The target is the CUB domain of human CUB and sushi domain-containing protein 1.

Target sequence: CGGLVQGPNGTIESPGFPHGYPNYANCTWIIITGERNRIQLSFHTFALEEDFDILSVYDGQPQQGNLKVRLSGFQLPSSIVSTGSILTLWFTTDFAVSAQGFKALYEVL

Starting antibody, heavy and light variable domains, each numbered sequentially from its first residue: VH: QVQLQQSGAELVKPGASVKLSCKASGYTFAYHSINWVRQRPEQGLEWIGWIKPYYDRIQYNEKFKGKATLTTDTSSSTAYMQLSRLTSEDSAVYFCARFGGTGELAYWGQGTLVTVSA VL: DIVMTQSPATLSVTPGDRVSLSCRASQSIDDKLHWYQQKSHESPRLLIKYAFERLSGIPSRFSGSGSGSDFTLSINSVEPEDVGVYYCQNFEDRITTFGAGTKLELK

No laboratory measurements were used: the structures and the effects on binding described here are all computed predictions.

The first variant carried one swap, heavy D56N, in CDR-H2. D56 had no lasting contact with the target, so the swap tested the removal of a negative charge beside the interface rather than within it. It was computed to be neutral, and the parent sequence was kept. N56 made no lasting contact either, which fits the small effect: with no partner in reach, the charge probably mattered little.

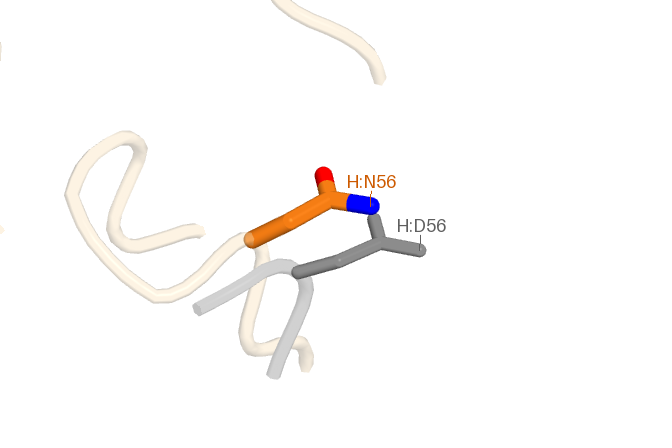
Close-up of heavy D56N, with the old side chain in gray and the new one in orange; no target residue is close enough to be drawn. The close-ups each come from a single predicted structure, whose polar contacts are dashed; the description keeps to bonds found in a majority of the models.

Next came light F91L in CDR-L3. F91 lay against the target's D51 and F52, neighbors in an exposed loop. Leucine is also nonpolar, but smaller and without an aromatic ring. The swap was computed to be strongly favorable, and this variant became the new parent sequence. L91 kept its contact with F52 but not with D51, while light R94 gained a salt bridge with the target's D94. A likely reason is that the smaller side chain met F52 well while taking up less room.

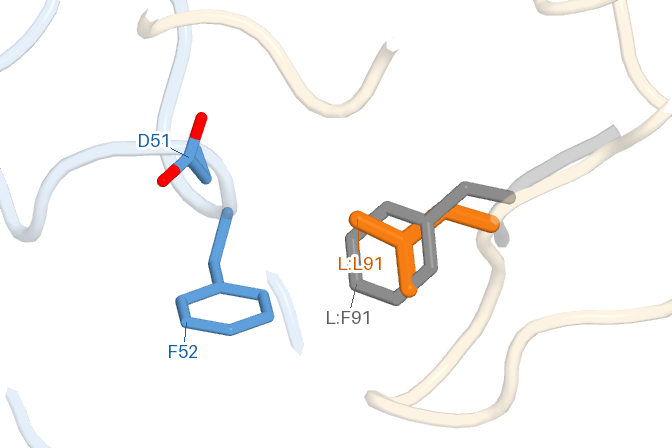
Close-up of light F91L, with target residues D51 and F52.

Light I95R, also in CDR-L3, exchanged a nonpolar side chain for a long, positively charged one. I95 had no lasting target contact. Predicted affinity was essentially unchanged, so the parent sequence stayed. R95 found no lasting partner, even though the target has several acidic residues; a charge probably adds little when it meets nothing.

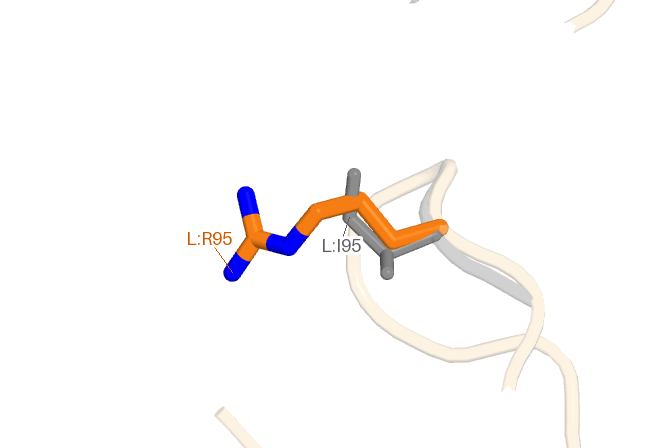
Close-up of light I95R; no target residue is close enough to be drawn.

Light L91Q returned to the position facing F52, replacing the nonpolar leucine with a polar, uncharged side chain. Predicted affinity was lower, and the parent sequence was retained. Q91 still touched F52, and its side chain hydrogen-bonded to the backbone of D51. Elsewhere, heavy F99 gained contact with F52 and light R94 a salt bridge with E49, but heavy G103 lost its backbone hydrogen bond to D51. The likely reason is that a polar group suits the space beside F52 less well than a nonpolar one, even with a new hydrogen bond.

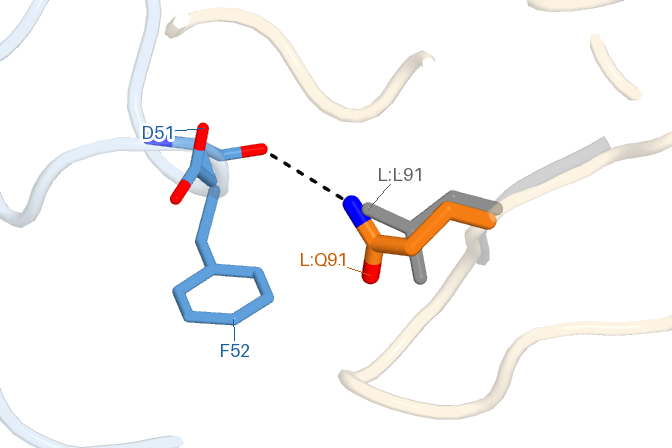
Close-up of light L91Q, with target residues D51 and F52.

Light Y50F, in CDR-L2, removed only a hydroxyl group. Y50 rested against R70, a positively charged residue on one of the target's strands. The swap was computed to make no real difference, and the parent sequence did not change. F50 kept the contact with R70 and also touched I54. The hydroxyl was therefore probably not doing essential work, while the ring remained in place.

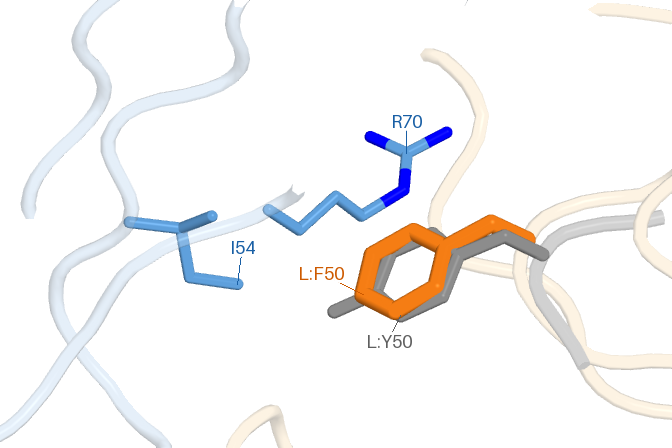
Close-up of light Y50F, with target residues I54 and R70.

Four swaps then came together: heavy H32V, heavy R57A, light F52I and light L91E. H32 hydrogen-bonded to E50; R57 formed a salt bridge with E49 and touched V97; light F52 lay against Q64 and L67; L91 sat on the target's F52. Together they were computed to be strongly unfavorable, and the parent sequence was kept. The model gave no interface clear enough to read new contacts from. The set removed two polar partners of the acidic loop and placed a negative charge near D51, which may have contributed, but the individual effects cannot be separated.

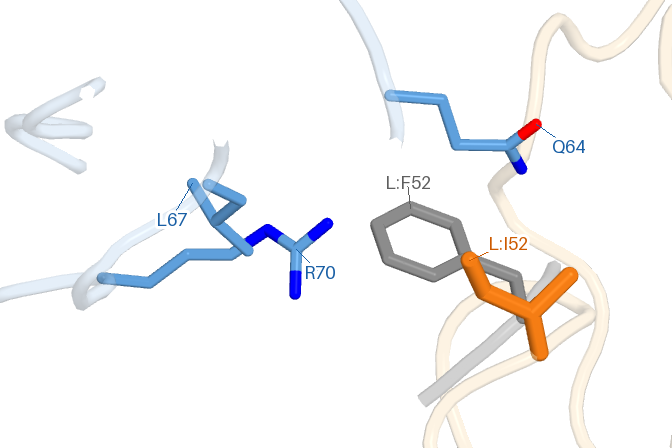
Close-up of light F52I, one of the four swaps, with target residues Q64, L67 and R70.

Another group of four combined heavy S33T, heavy G101N, light E53K and light R94Y. S33 made only slight contact with D51, whereas G101 hydrogen-bonded to D51 through its backbone. E53 touched L67 and formed a salt bridge with R70. R94 formed a salt bridge with D94, hydrogen-bonded to the backbone of A96, and touched F52, F95, A96 and V97. Predicted affinity was far lower, so the parent sequence stayed in place. Again no reliable new contacts could be read. E53K would set a positive charge near R70, and R94Y would remove the partner of D94; both are plausible costs, neither of them isolated.

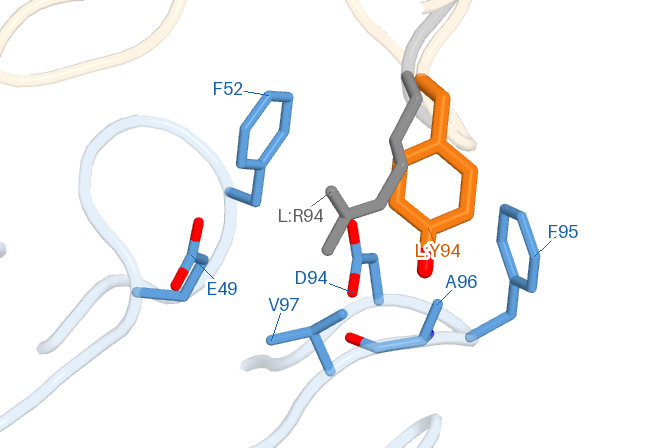
Close-up of light R94Y, laid onto the earlier design's pose, with target residues E49, F52, D94, F95, A96 and V97.

Heavy D56G, light L55A, light L91M and light I95L were tried as a set. Only L91 had a lasting target contact, with F52; methionine there is nonpolar too, but longer and unbranched. The set was computed to be unfavorable, and the parent sequence was not replaced. M91 touched both D51 and F52, while the other three positions still met nothing. The contacts do not explain the loss, and no single swap can be blamed for it.

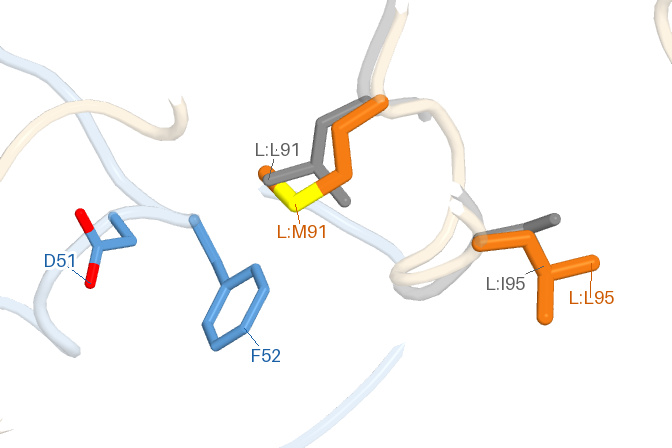
Close-up of light L91M and light I95L, with target residues D51 and F52.

Light D31Q, in CDR-L1, replaced an acid with its uncharged, slightly longer relative. D31 formed a salt bridge with R70. The outcome was a lower predicted affinity, and the parent sequence remained. Q31 hydrogen-bonded to both R70 and Y58, so polar contact survived, but the opposite charge did not. Losing that charge beside R70 is the likely reason.

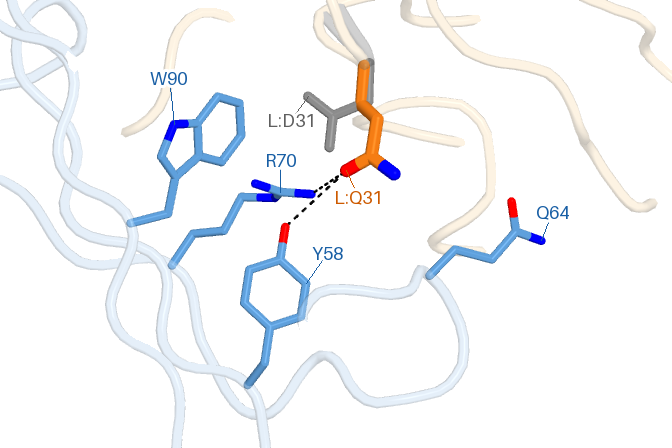
Close-up of light D31Q, with target residues Y58, Q64, R70 and W90.

Light Y50A revisited CDR-L2, this time cutting the aromatic side chain that rested on R70 down to a single methyl group. The swap was computed to be strongly unfavorable, and the parent sequence was kept. A50 made only slight contact with R70, and heavy E104 now sat close to D51, where like charges repel. Set beside the neutral Y50F, this result suggests that the ring, more than the hydroxyl, is what counts.

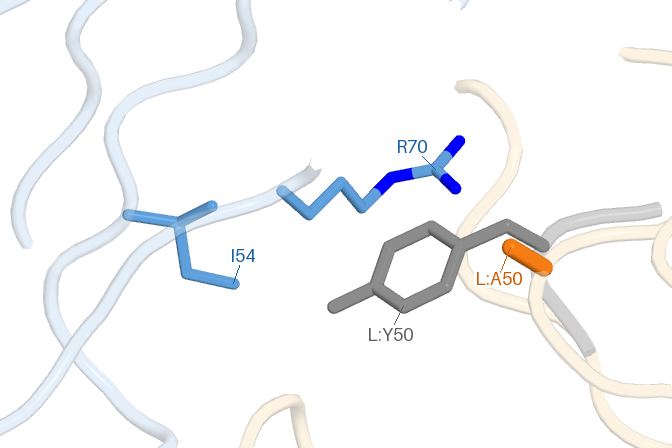
Close-up of light Y50A, with target residues I54 and R70.

Light K32R, in CDR-L1, exchanged one positively charged side chain for another. K32 had no lasting target contact. Predicted affinity was nonetheless higher, and this variant became the parent sequence. R32 had no lasting contact either, so the contacts leave the gain unexplained.

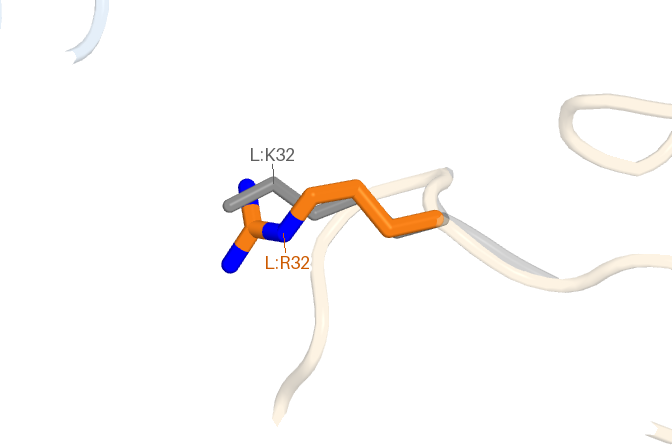
Close-up of light K32R; no target residue is close enough to be drawn.

The following variant joined heavy Y31N, heavy Y55N, heavy G100N and heavy T102R. Y31 made slight contact with E50, G100 made slight contact with D51, and Y55 had no lasting contact. T102, in CDR-H3, hydrogen-bonded to D51 through its backbone and lay against I54. The combination was computed to be strongly unfavorable, and the parent sequence was left as it was. No dependable interface emerged. Added bulk at positions 100 and 102 may have been hard to accommodate, but this set alone cannot show which swap did the harm.

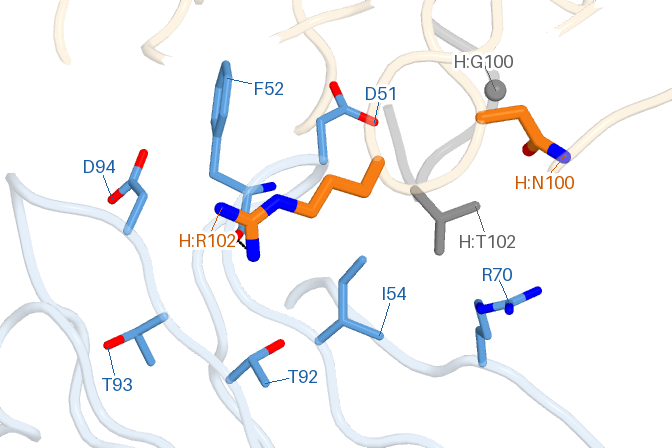
Close-up of heavy T102R and heavy G100N, with target residues D51, F52, I54, R70, T92, T93 and D94.

Heavy S33Y, heavy Y54E, heavy R57Y and light E92H were also introduced together. In the parent sequence, S33, Y54 and E92 had no lasting target contact, while R57 formed a salt bridge with E49 and touched V97. The group was computed to be favorable, and the variant carrying all four became the parent sequence. Y33 hydrogen-bonded to E49 and lay against F52, Y57 made only slight contact with E49, and light R32 gained a hydrogen bond to T92. E54 and H92 met nothing lasting. Tyrosine at position 33, both aromatic and polar, may have offset the lost salt bridge, though the gain belongs to the group.

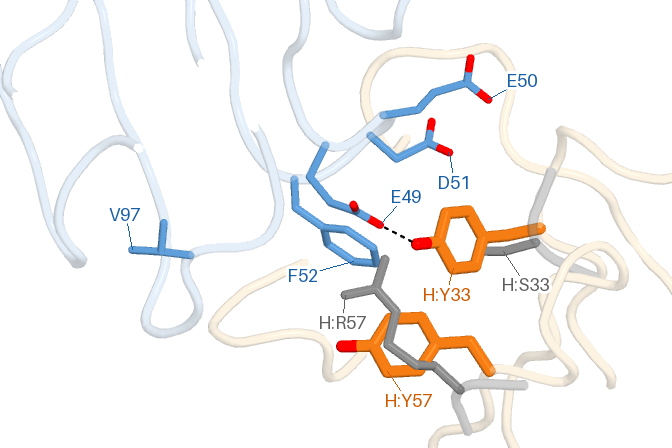
Close-up of heavy S33Y and heavy R57Y, with target residues E49, E50, D51, F52 and V97.

Heavy T102R was then tested alone. T102 touched I54 and R70 and hydrogen-bonded to D51 through its backbone. Predicted affinity was far lower, and the parent sequence was retained. R102 actually made more contacts: it kept the earlier ones, reached L71 and S72, and its side chain hydrogen-bonded to the backbone of R70. Heavy K52 gained a salt bridge with E49, and light D31 gained contact with W90. Against this, light R94 lost its salt bridge with D94, light G66 lost its backbone hydrogen bond to Q64, and heavy E104 came close to D51. A large positive side chain beside R70 is a likely cause.

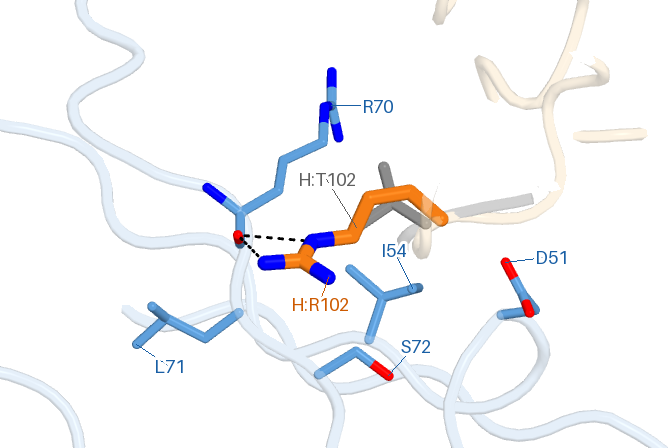
Close-up of heavy T102R, with target residues D51, I54, R70, L71 and S72.

Heavy G100R, in the same loop, replaced the smallest residue with one of the largest. G100 made slight contact with D51. The swap was computed to be unfavorable, and the parent sequence stood. R100 still made only slight contact with D51, even as heavy K52 gained a salt bridge with E49. The contacts do not account for the loss; the added bulk is one possibility.

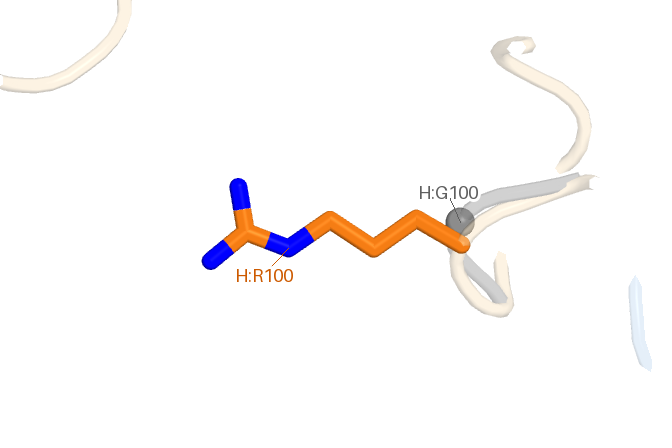
Close-up of heavy G100R; no target residue is close enough to be drawn.

That was the last variant. The overall best was the one carrying light F91L, light K32R, heavy S33Y, heavy Y54E, heavy R57Y and light E92H, with a predicted affinity far higher than the starting antibody's: VH: QVQLQQSGAELVKPGASVKLSCKASGYTFAYHYINWVRQRPEQGLEWIGWIKPEYDYIQYNEKFKGKATLTTDTSSSTAYMQLSRLTSEDSAVYFCARFGGTGELAYWGQGTLVTVSA VL: DIVMTQSPATLSVTPGDRVSLSCRASQSIDDRLHWYQQKSHESPRLLIKYAFERLSGIPSRFSGSGSGSDFTLSINSVEPEDVGVYYCQNLHDRITTFGAGTKLELK

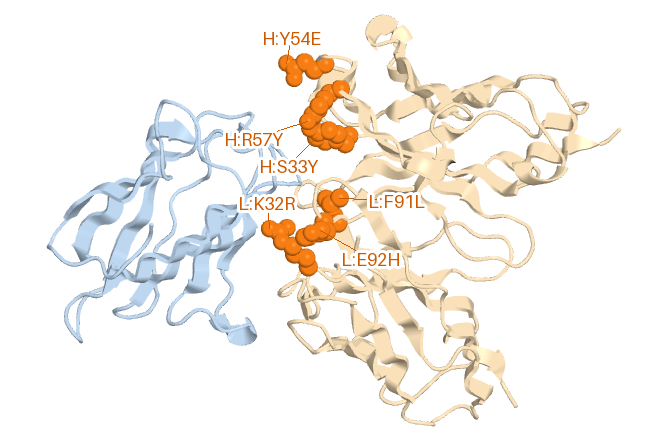
The whole final complex, with the target in pale blue, the binder in pale orange, and the side chains that differ from the start as orange spheres.

What does this target want from a binder? The predictions favor a nonpolar side chain at light 91, facing F52. Leucine was preferred to phenylalanine and glutamine; methionine and glutamate appeared only in losing groups. Around R70, they favor an aromatic ring at light 50 and an acid at light 31. Light E53 also pairs with R70, but its reversal to lysine was never tested alone.

Toward the acidic loop of E49, E50 and D51, the modelled interface uses heavy H32, heavy Y33 and the backbone of heavy 101 to 103. Tyrosine at heavy 33 looks promising, though it arrived with three other swaps. Heavy 102 is best kept small, since arginine there was strongly unfavorable even alone, and glycine was preferred to arginine at heavy 100. Arginine at light 94 can pair with D94, and arginine at light 32 was favored before any contact explained it.

Above all, the predictions warn against counting contacts: glutamine at light 91 and arginine at heavy 102 both gained some, yet both were predicted to bind less well.